An aspartate set between a glycine and a proline, in an acidic loop, marked the binding site on the target, an abasic site processing protein from a Gemmatimonadaceae bacterium. The binder was a nanobody, numbered here sequentially along its chain. All structures and binding effects described below were computed, and none was measured.

Target sequence: MCGRATIIETGESIPDRFSFSERTNSYSIFRPRYNLSPRQDILVIHVDPETARPTLRAMHWNFVPGHLRGADEVARFDREYSTFNARLERASSAPTFRSAWRRQRCLVIVDGIIEWTGAKGSRVPYRIRRPDGAPFAMAGLWDRWQGVDGDPLWSCTVIVGAADEWFGRYHHRMARLLEPEQYERWLDPALTDASAVQALLEEHPYPMETLVADRISPRVNNPGYDAADCITPVAG

Starting nanobody: QVQLVESGGGLVQAEGSLRLSCLVSGDRFYTNSVGWYRQAPGKQREFVARIRSDGSIKYADSVRGRFTISKDNSKKTLYLQMGSLQPEDTAVYYCRLASFEDYWGQGTQVTVSS

Predicted starting complex, target first:
């Protein structure tokens, strides 16, 4: 289950690598994160429904359906359901995700994925990243709930499938990473055929074996601890 | 997760000025509407002013022109500059972060003497 991430280099490095996207205020003030957890804000690129342009903003990392009625129902849903991952095997048909699958896809931007590996009681955290530390995109889905006082809630989920042989060393489920050549089609709200969306993810598997894994400090086990020493490699 | 701590309240004479501060913990400060409400003794809590995540500002009619809301993102602090204060402005002032989960501060007392 992809439930912990890092995004270290913010500021100008993300816009430079994703220059097709427009910034928002929520991105411009987004700070580096060393132990990002579900129900916190995570960086997302999506096609903004108001401007029709690719847009970089922070979203709540737990998918909240936009049709929910009132803040109490949203709060209960967010508390009771863990929708920060969407199962690739079911997302196109599941009531929670099927509408977003067709029209509301996004790129979830991170530079590391944290997984715990090993036997119960002795699990070791690893940070999985590109060798150069550059950010990469996970396939995701988003929604917008109108919010209170006209301030919408933007929320997202990460699409997760069966791990390949390389990632399976760390966890049996893995996020679906996308290559830059796939970004435009993945984001395109005019691509609405659910089978075509599925085929896009299945036709070009990301070469996960090009990633590296650092053993990191067990300080990261505490989701409330978010400091640079979370990602310092440890001897293993 | 989110905590709000108001400060800057006190006793001030009519026509005086006062600046309230609200320190907000957590990153939701940047992506949610933040604002001020007040409650006078025996009355319902009422809206004063708010800033949305897009920067747009709204004031209650009773304070427009006299109060100025602002925020400092680097300090995660919301401000209310209150000028031309009148006795009817006497209330406990509350900071609010408006989301699907409402977060309120404990309040700071403002008392305007005639």
């Amino acid at each position: 289950m992809c439930g912990r991430a890092t995004i270290i280099e913010t500021g100008e490095s993300i816009p430079d690598r994703f220059s097709f996207s427009e910034r928002t205020n929520s991105y411009s003030i987004f700070r580096p994160r060393y132990n990002l957890s579900p129900r916190q804000d995570i960086l997302v690129i999506h096609v903004d429904p108001e401007t029709a342009r690719p847009t970089l903003r922070a979203m709540h990392w737990n998918f909240v359906p936009g049709h929910l009625r009132g803040a109490d129902e949203v709060a209960r849903f967010d508390r009771e359901y863990s929708t920060f991952n969407a199962r690739l095997e079911r997302a196109s048909s599941a009531p929670t995700f099927r509408s977003a699958w067709r029209r509301q896809r996004c790129l979830v931007i991170v530079d590391g994925i944290i997984e715990w590996t090993g036997a119960k009681g002795s699990r070791v955290p690893y940070r999985i990243r590109r060798p150069d530390g550059a950010p990469f995109a996970m396939a995701g889905l988003w929604d917008r709930w109108q919010g209170v006082d006209g301030d919408p809630l933007w929320s997202c989920t990460v699409i997760v499938g069966a791990a390949d042989e390389w990632f399976g060393r760390y966890h049996h489920r893995m996020a679906r990473l996308l290559e830059p050549e796939q970004y435009e089609r993945w984001l395109d709200p005019a691509l609405t055929d659910a089978s075509a969306v599925q085929a896009l993810l299945e036709e070009h598997p990301y070469p996960m074996e090009t990633l590296v894994a650092d053993r990191i400090s067990p300080r990261v086990n505490n989701p409330g601890y978010d400091a640079a020493d979370c990602i310092t490699p440890v001897a293993g | 997760q989110v905590q709000l701590v108001e400060s800057g309240g006190g006793l001030v004479q009519a026509e005086g000025s006062l600046r309230l501060s609200c320190l907000v913990s957590g990153d939701r400060f940047y992506t949610n509407s933040v604002g001020w409400y007040r409650q006078a003794p025996g009355k319902q809590r009422e809206f004063v002013a708010r800033i949305r995540s897009d920067g747009s500002i709204k004031y209650a009619d009773s304070v427009r022109g006299r109060f100025t809301i602002s925020k400092d993102n680097s300090k995660k602090t919301l401000y209310l500059q209150m000028g031309s204060l009148q006795p009817e402005d006497t209330a406990v002032y509350y900071c609010r972060l408006a989301s699907f989960e409402d977060y309120w501060g404990q309040g700071t007392q403002v008392t305007v003497s005639s």

That aspartate, target D151, lay against binder S33 in CDR1 and R52 and S53 in CDR2. Elsewhere, binder D27 paired with target R31 and R33, and binder F100 in CDR3 rested on a largely nonpolar patch. The starting nanobody served as the first working design.

## Design 1: F100M

As a result of F100M, predicted affinity for the target fell. The phenylalanine had packed against target H60, A71, V74, A75, D78 and L153, whereas the methionine variant could not be placed reliably. A flexible chain probably filled this patch less well than a flat, rigid ring. F100 was kept.

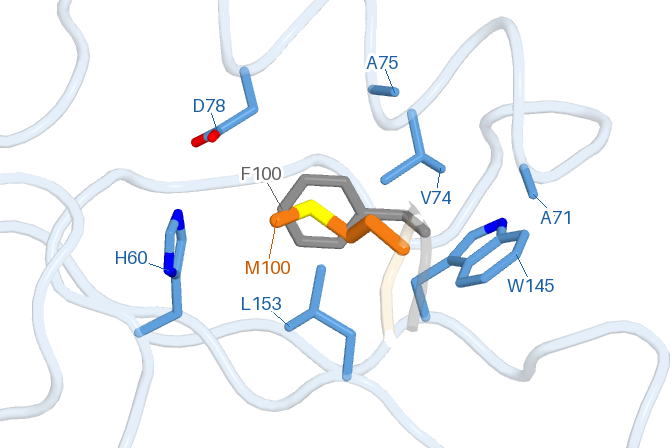
F100M beside target H60, V74, D78 and L153, with the old side chain in gray, the new one in orange and target residues in blue. Throughout, dashed lines are the polar contacts of just the one model drawn; some don't hold up in repeat predictions, and the text doesn't count them.

## Design 2: S53I

The S53I variant was predicted to be less able to bind. Binder S53 had hydrogen-bonded through its backbone to target N25 and D151, and through its hydroxyl to D151. Isoleucine is larger and has no hydroxyl, which may have suited this polar spot poorly. No dependable pose emerged, and the serine stayed.

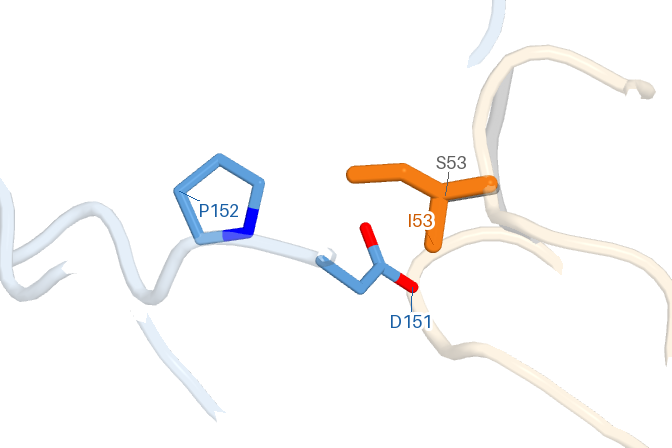
S53I, laid onto the earlier pose, with target D151 and P152.

## Design 3: R28K and Y30I

In the calculations, R28K with Y30I appeared to boost binding. In CDR1, R28 had only grazed target R39 and H60. K28 formed a salt bridge with D41, hydrogen-bonded to H60 and the R39 backbone, and packed against Q40. Y30 had rested on target I29, and I30 touched both I29 and S26. Binder F100 also shifted, leaving A71 and A75 for V64 and S155.

The compact ammonium group of lysine plausibly fitted among these polar groups better than the broad tip of arginine, although neither substitution was tested alone. The pair entered the working design.

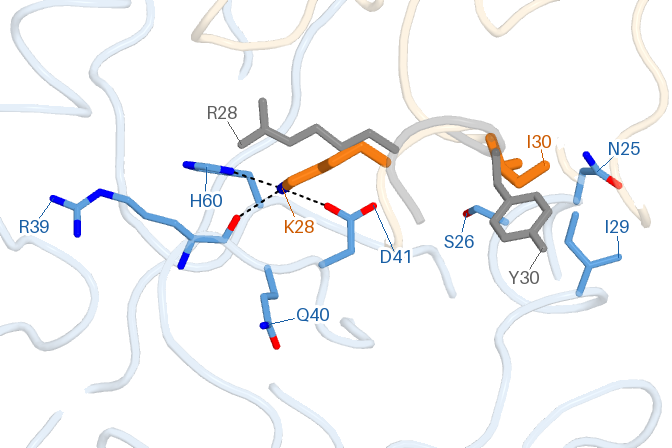
R28K and Y30I with target S26, I29, R39, Q40, D41 and H60.

## Design 4: K28T and E101S

With K28T and E101S together, some predicted affinity was lost. Threonine, short and uncharged, made no lasting contact in place of the lysine's salt bridge and hydrogen bonds, and neighboring D27 lost its contacts with target Q40 and D41. In CDR3, E101 had sat near the like charge of target D78, while S101 only brushed A75 and D78. Any relief of repulsion seemed too small to offset the losses in CDR1. Neither substitution was kept.

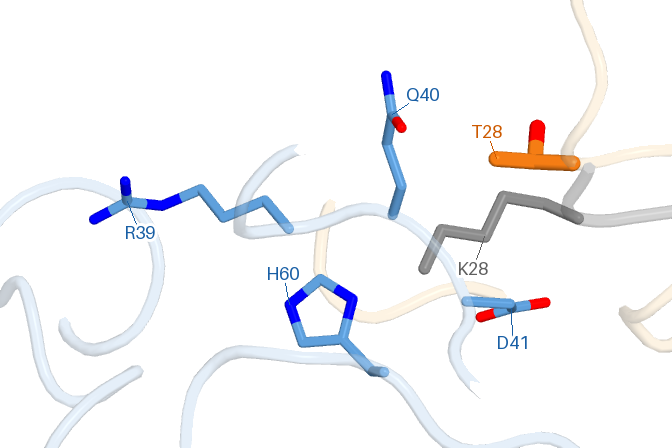
K28T with target R39, Q40, D41 and H60.

## Design 5: S53I

S53I, now made alongside K28 and I30, was again expected to leave the nanobody less able to bind. The isoleucine preserved the backbone hydrogen bond to target D151, but replaced the serine's side-chain hydrogen bond with simple packing. Hydrocarbon against a carboxylate was probably a poor exchange, and the working design was unchanged.

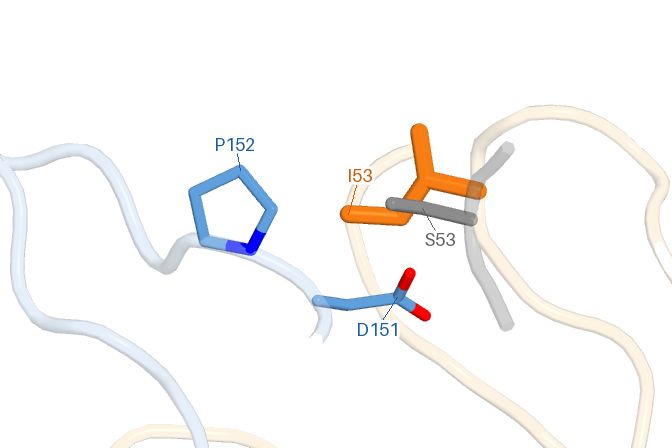
S53I with target D151 and P152.

## Design 6: K28H and S99D

The combination of K28H and S99D appeared to compromise predicted binding severely, and the model gave no trustworthy pose. Histidine is shorter than lysine and mostly neutral, so it was unlikely to sustain the salt bridge to target D41. In CDR3, S99 had only skimmed target L153, and aspartate added negative charge near an already acidic surface. Either could have been responsible, and both were discarded.

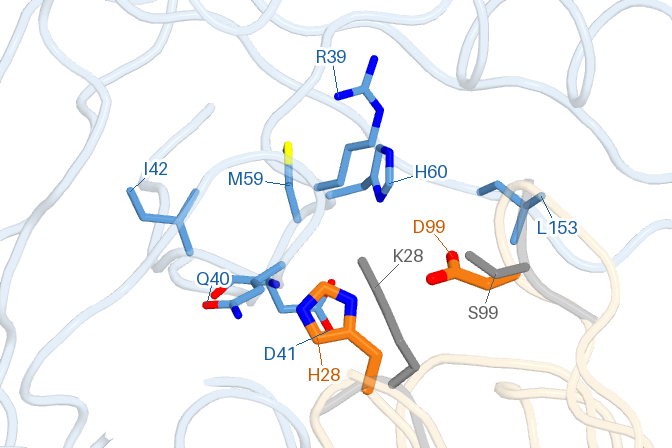
K28H and S99D, laid onto the earlier pose, with target R39, Q40, D41, H60 and L153.

## Design 7: A98R

As a result of A98R, the nanobody gained predicted affinity. The CDR3 alanine had scarcely reached target L153, whereas the long arginine packed against V148. It also brought positive charge toward the loop carrying D149 and D151, which may have helped, although this model showed no salt bridge from it. R98 joined the working design.

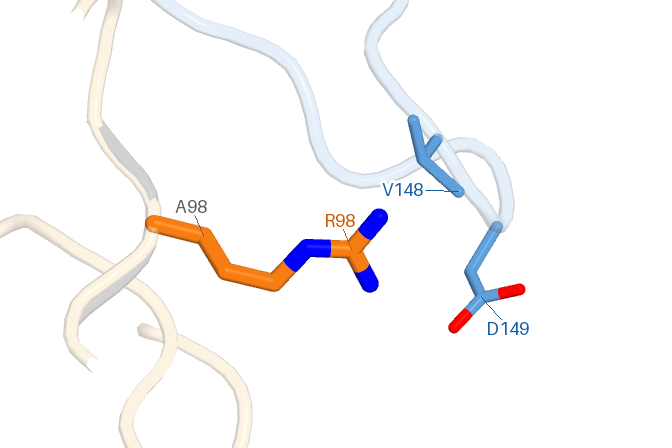
A98R with target V148 and D149.

## Design 8: F100Y

The F100Y variant was predicted to be far less able to bind. F100 had been surrounded by target H60, V64, V74, D78, L153, W154 and S155, but with tyrosine no convincing complex was found. The added hydroxyl may have lacked room or a hydrogen-bonding partner. Taken with F100M, this suggested a pocket sensitive to both shape and polarity, and phenylalanine remained.

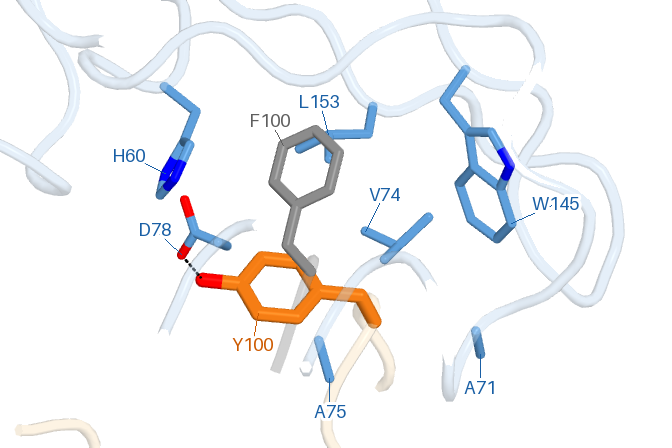
F100Y with target H60, V74, D78, W145 and L153.

## Design 9: D27R

In the model, D27R appeared to weaken binding greatly. This CDR1 aspartate had formed a salt bridge with target R33, packed against Q40 and hydrogen-bonded to the D41 backbone, despite lying near that residue's negative charge. The arginine variant had no reliable pose. Charge reversal presumably turned attraction to R33 into repulsion, so D27 was retained.

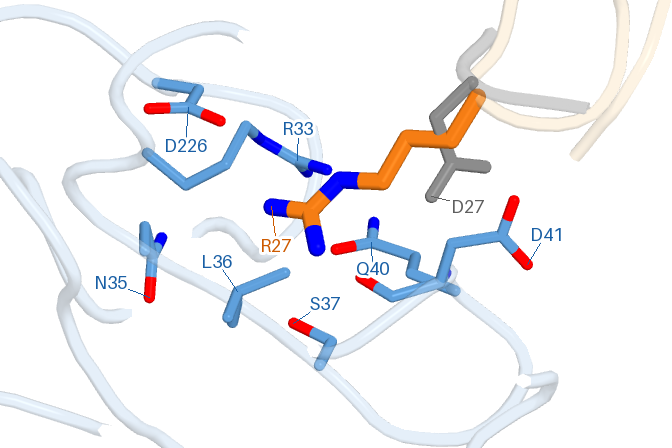
D27R, laid onto the earlier pose, with target R33, Q40, D41 and D226.

## Design 10: R52Y and F100M

When R52Y and F100M were combined, much of the predicted affinity was lost. Binder R52 had hydrogen-bonded to the backbone of target D149 and packed against D151, and tyrosine removed its positive charge from that acidic loop. Methionine again took the ring out of the pocket around H60 and L153. With no credible pose, and F100M already unfavorable alone, the share due to R52Y remained unknown. The working design stood.

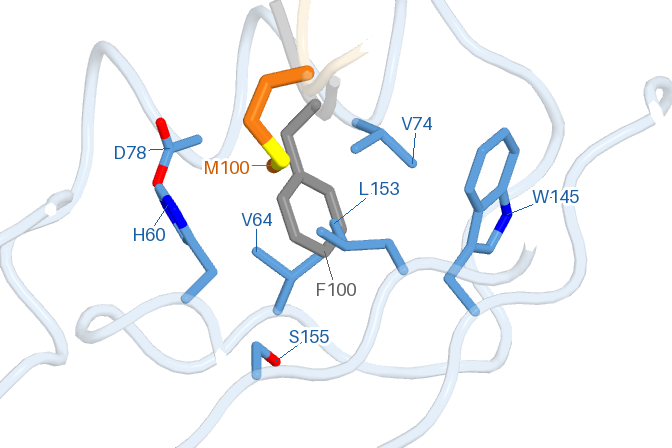
F100M with target H60, V64, V74, D78, L153 and S155.

## Design 11: R50A

The R50A variant was expected to be better able to bind. This CDR2 arginine had formed a salt bridge with target D149, and alanine made no steady contact. Elsewhere, binder D27 gained a salt bridge with target R31 and moved from D41 toward another acid, D226. Binder I30 picked up packing against R31, and R98 left V148.

The contacts did not clearly explain the gain. One possibility was that removing an arginine eased crowding of positive charges around the acidic loop. A50 was carried into the working design.

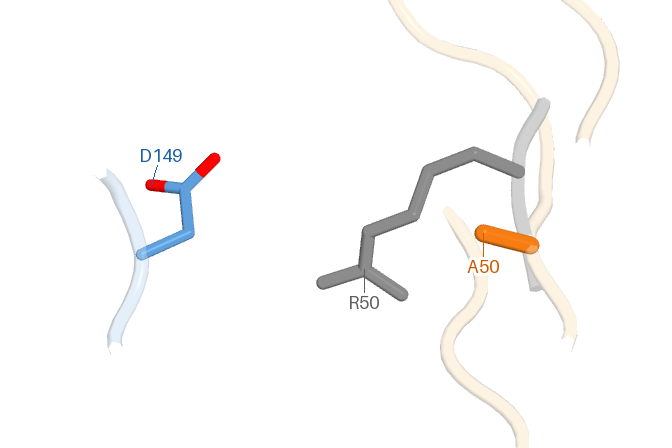
R50A with target D149.

## Design 12: S53I

On this new background, S53I appeared to compromise computed binding sharply. The serine's remaining contact had been a backbone hydrogen bond to target N25. Isoleucine lost it and only grazed N25, D151, P152 and L153, while binder I30 and T31 lost packing against target R31 and A58, respectively. Since the serine hydroxyl had no target partner here, the bulk of isoleucine may have mattered as well as its lack of polarity. S53 stayed.

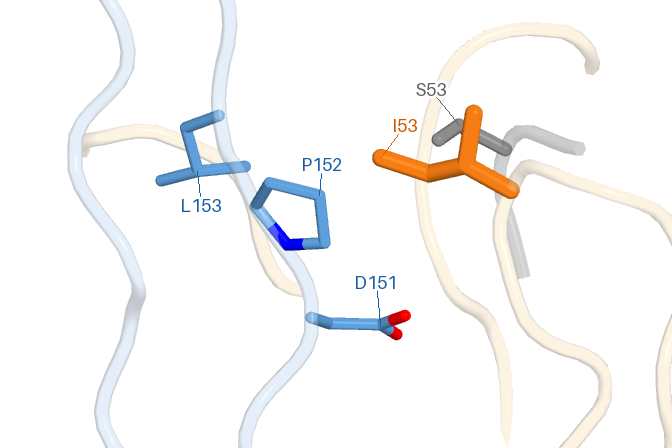
S53I with target D151, P152 and L153.

## Design 13: S53I and R98A

As a result of S53I and R98A, predicted affinity dropped steeply, and the complex could not be modelled with confidence. In the working design, R98 had by now formed a salt bridge with target D151, hydrogen-bonded to its backbone and packed against L153. Alanine could supply neither the reach nor the charge, and isoleucine had already proved unfavorable in the models at the position facing N25. Both were set aside.

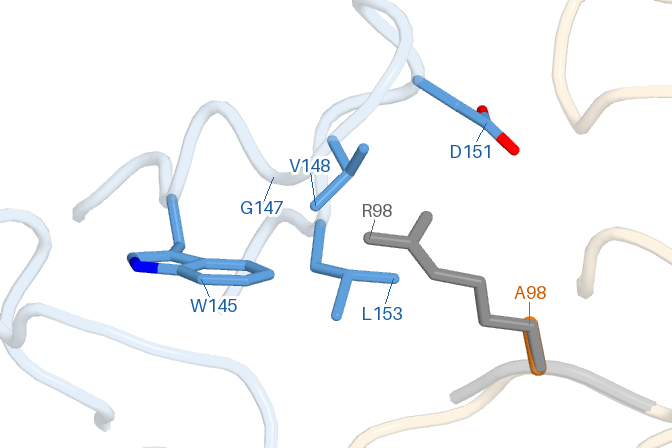
R98A, laid onto the earlier pose, with target V148, D151 and L153.

## Design 14: R98A

R98A alone was predicted to leave the nanobody much less able to bind. Alanine gave up the bonds to target D151 and made only glancing contact with L153. Binder N32 and S33 also lost their hydrogen bonds to target D41 and D151, respectively, and new contacts from S53 and E101 evidently did not compensate. The arginine therefore seemed to steady the wider interface, and it was kept.

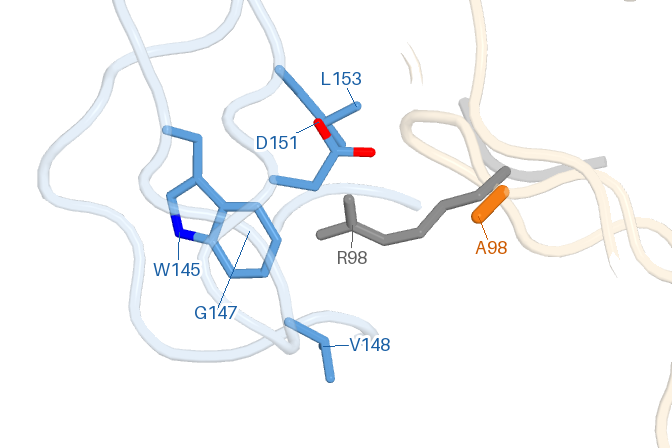
R98A with target V148, D151 and L153.

## Design 15: R52S and S99R

In the calculations, R52S with S99R appeared to impair binding badly, leaving no well-defined pose. Serine was probably too short to replace the contacts of R52 with target D149 and D151. S99 had lain at the fringe of target H60 and L153, where arginine may have crowded the F100 pocket. The two effects could not be separated, and neither substitution was adopted.

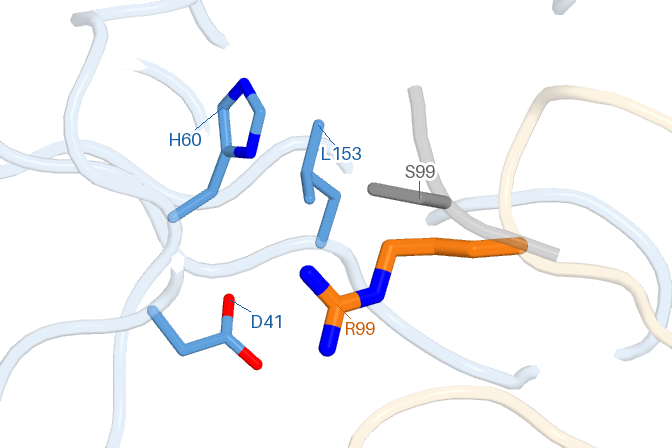
S99R with target D41, H60 and L153.

## Design 16: A50R and S53I

With A50R and S53I, the loss of predicted affinity was large. Where alanine had made no stable contact, the restored arginine only brushed target D149 and D151, without recovering its salt bridge. I53 kept the backbone hydrogen bond to N25, but binder D27 lost its salt bridge with target R31. These changes explained the size of the loss poorly, though the direction agreed with earlier results at both positions. The working design was left as it was.

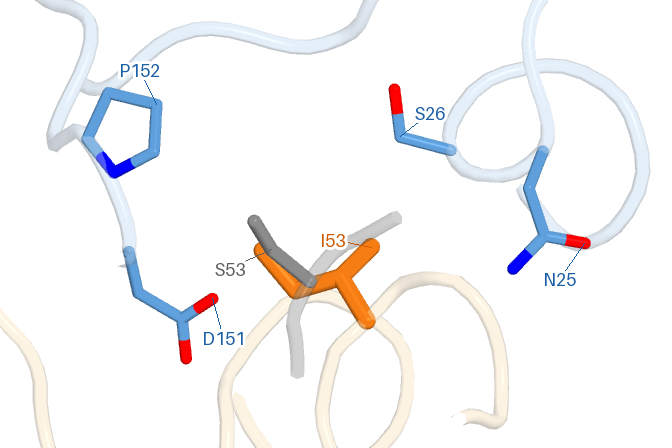
S53I with target N25, S26, D151 and P152.

## What the predictions favored

The best design overall carried R28K, Y30I, R50A and A98R. It was predicted to bind far better than the starting nanobody, with moderate confidence in the modelled interface.

Final nanobody: QVQLVESGGGLVQAEGSLRLSCLVSGDKFITNSVGWYRQAPGKQREFVAAIRSDGSIKYADSVRGRFTISKDNSKKTLYLQMGSLQPEDTAVYYCRLRSFEDYWGQGTQVTVSS

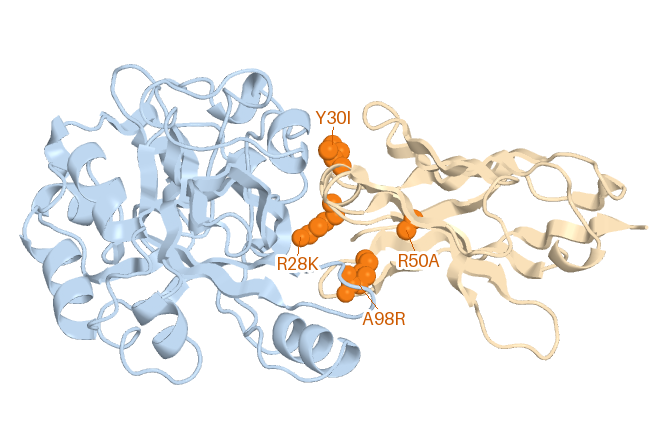
The whole final complex, with the target in pale blue, the binder in pale orange and side chains that differ from the start as orange spheres.

In CDR1, the predictions favored an acid at binder position 27, facing target R31 and R33, and lysine at 28, reaching D41 and H60. Isoleucine at 30, against target I29, accompanied that lysine, and their benefits were never separated. In CDR3, they favored phenylalanine at 100 for the pocket lined by target H60, V64, V74 and L153.

At the acidic loop, placement of charge seemed to matter more than its amount. Arginine was favored at binder position 98, paired with target D151, but alanine was preferred at 50. Arginine at 52 and serine at 99 remained reasonable choices, though their replacements were tested only in pairs. Position 53 favored small, polar serine over isoleucine on every background. The predictions argued against that isoleucine, against charge reversal at 27, against shortening 98 to alanine, and against methionine or tyrosine at 100.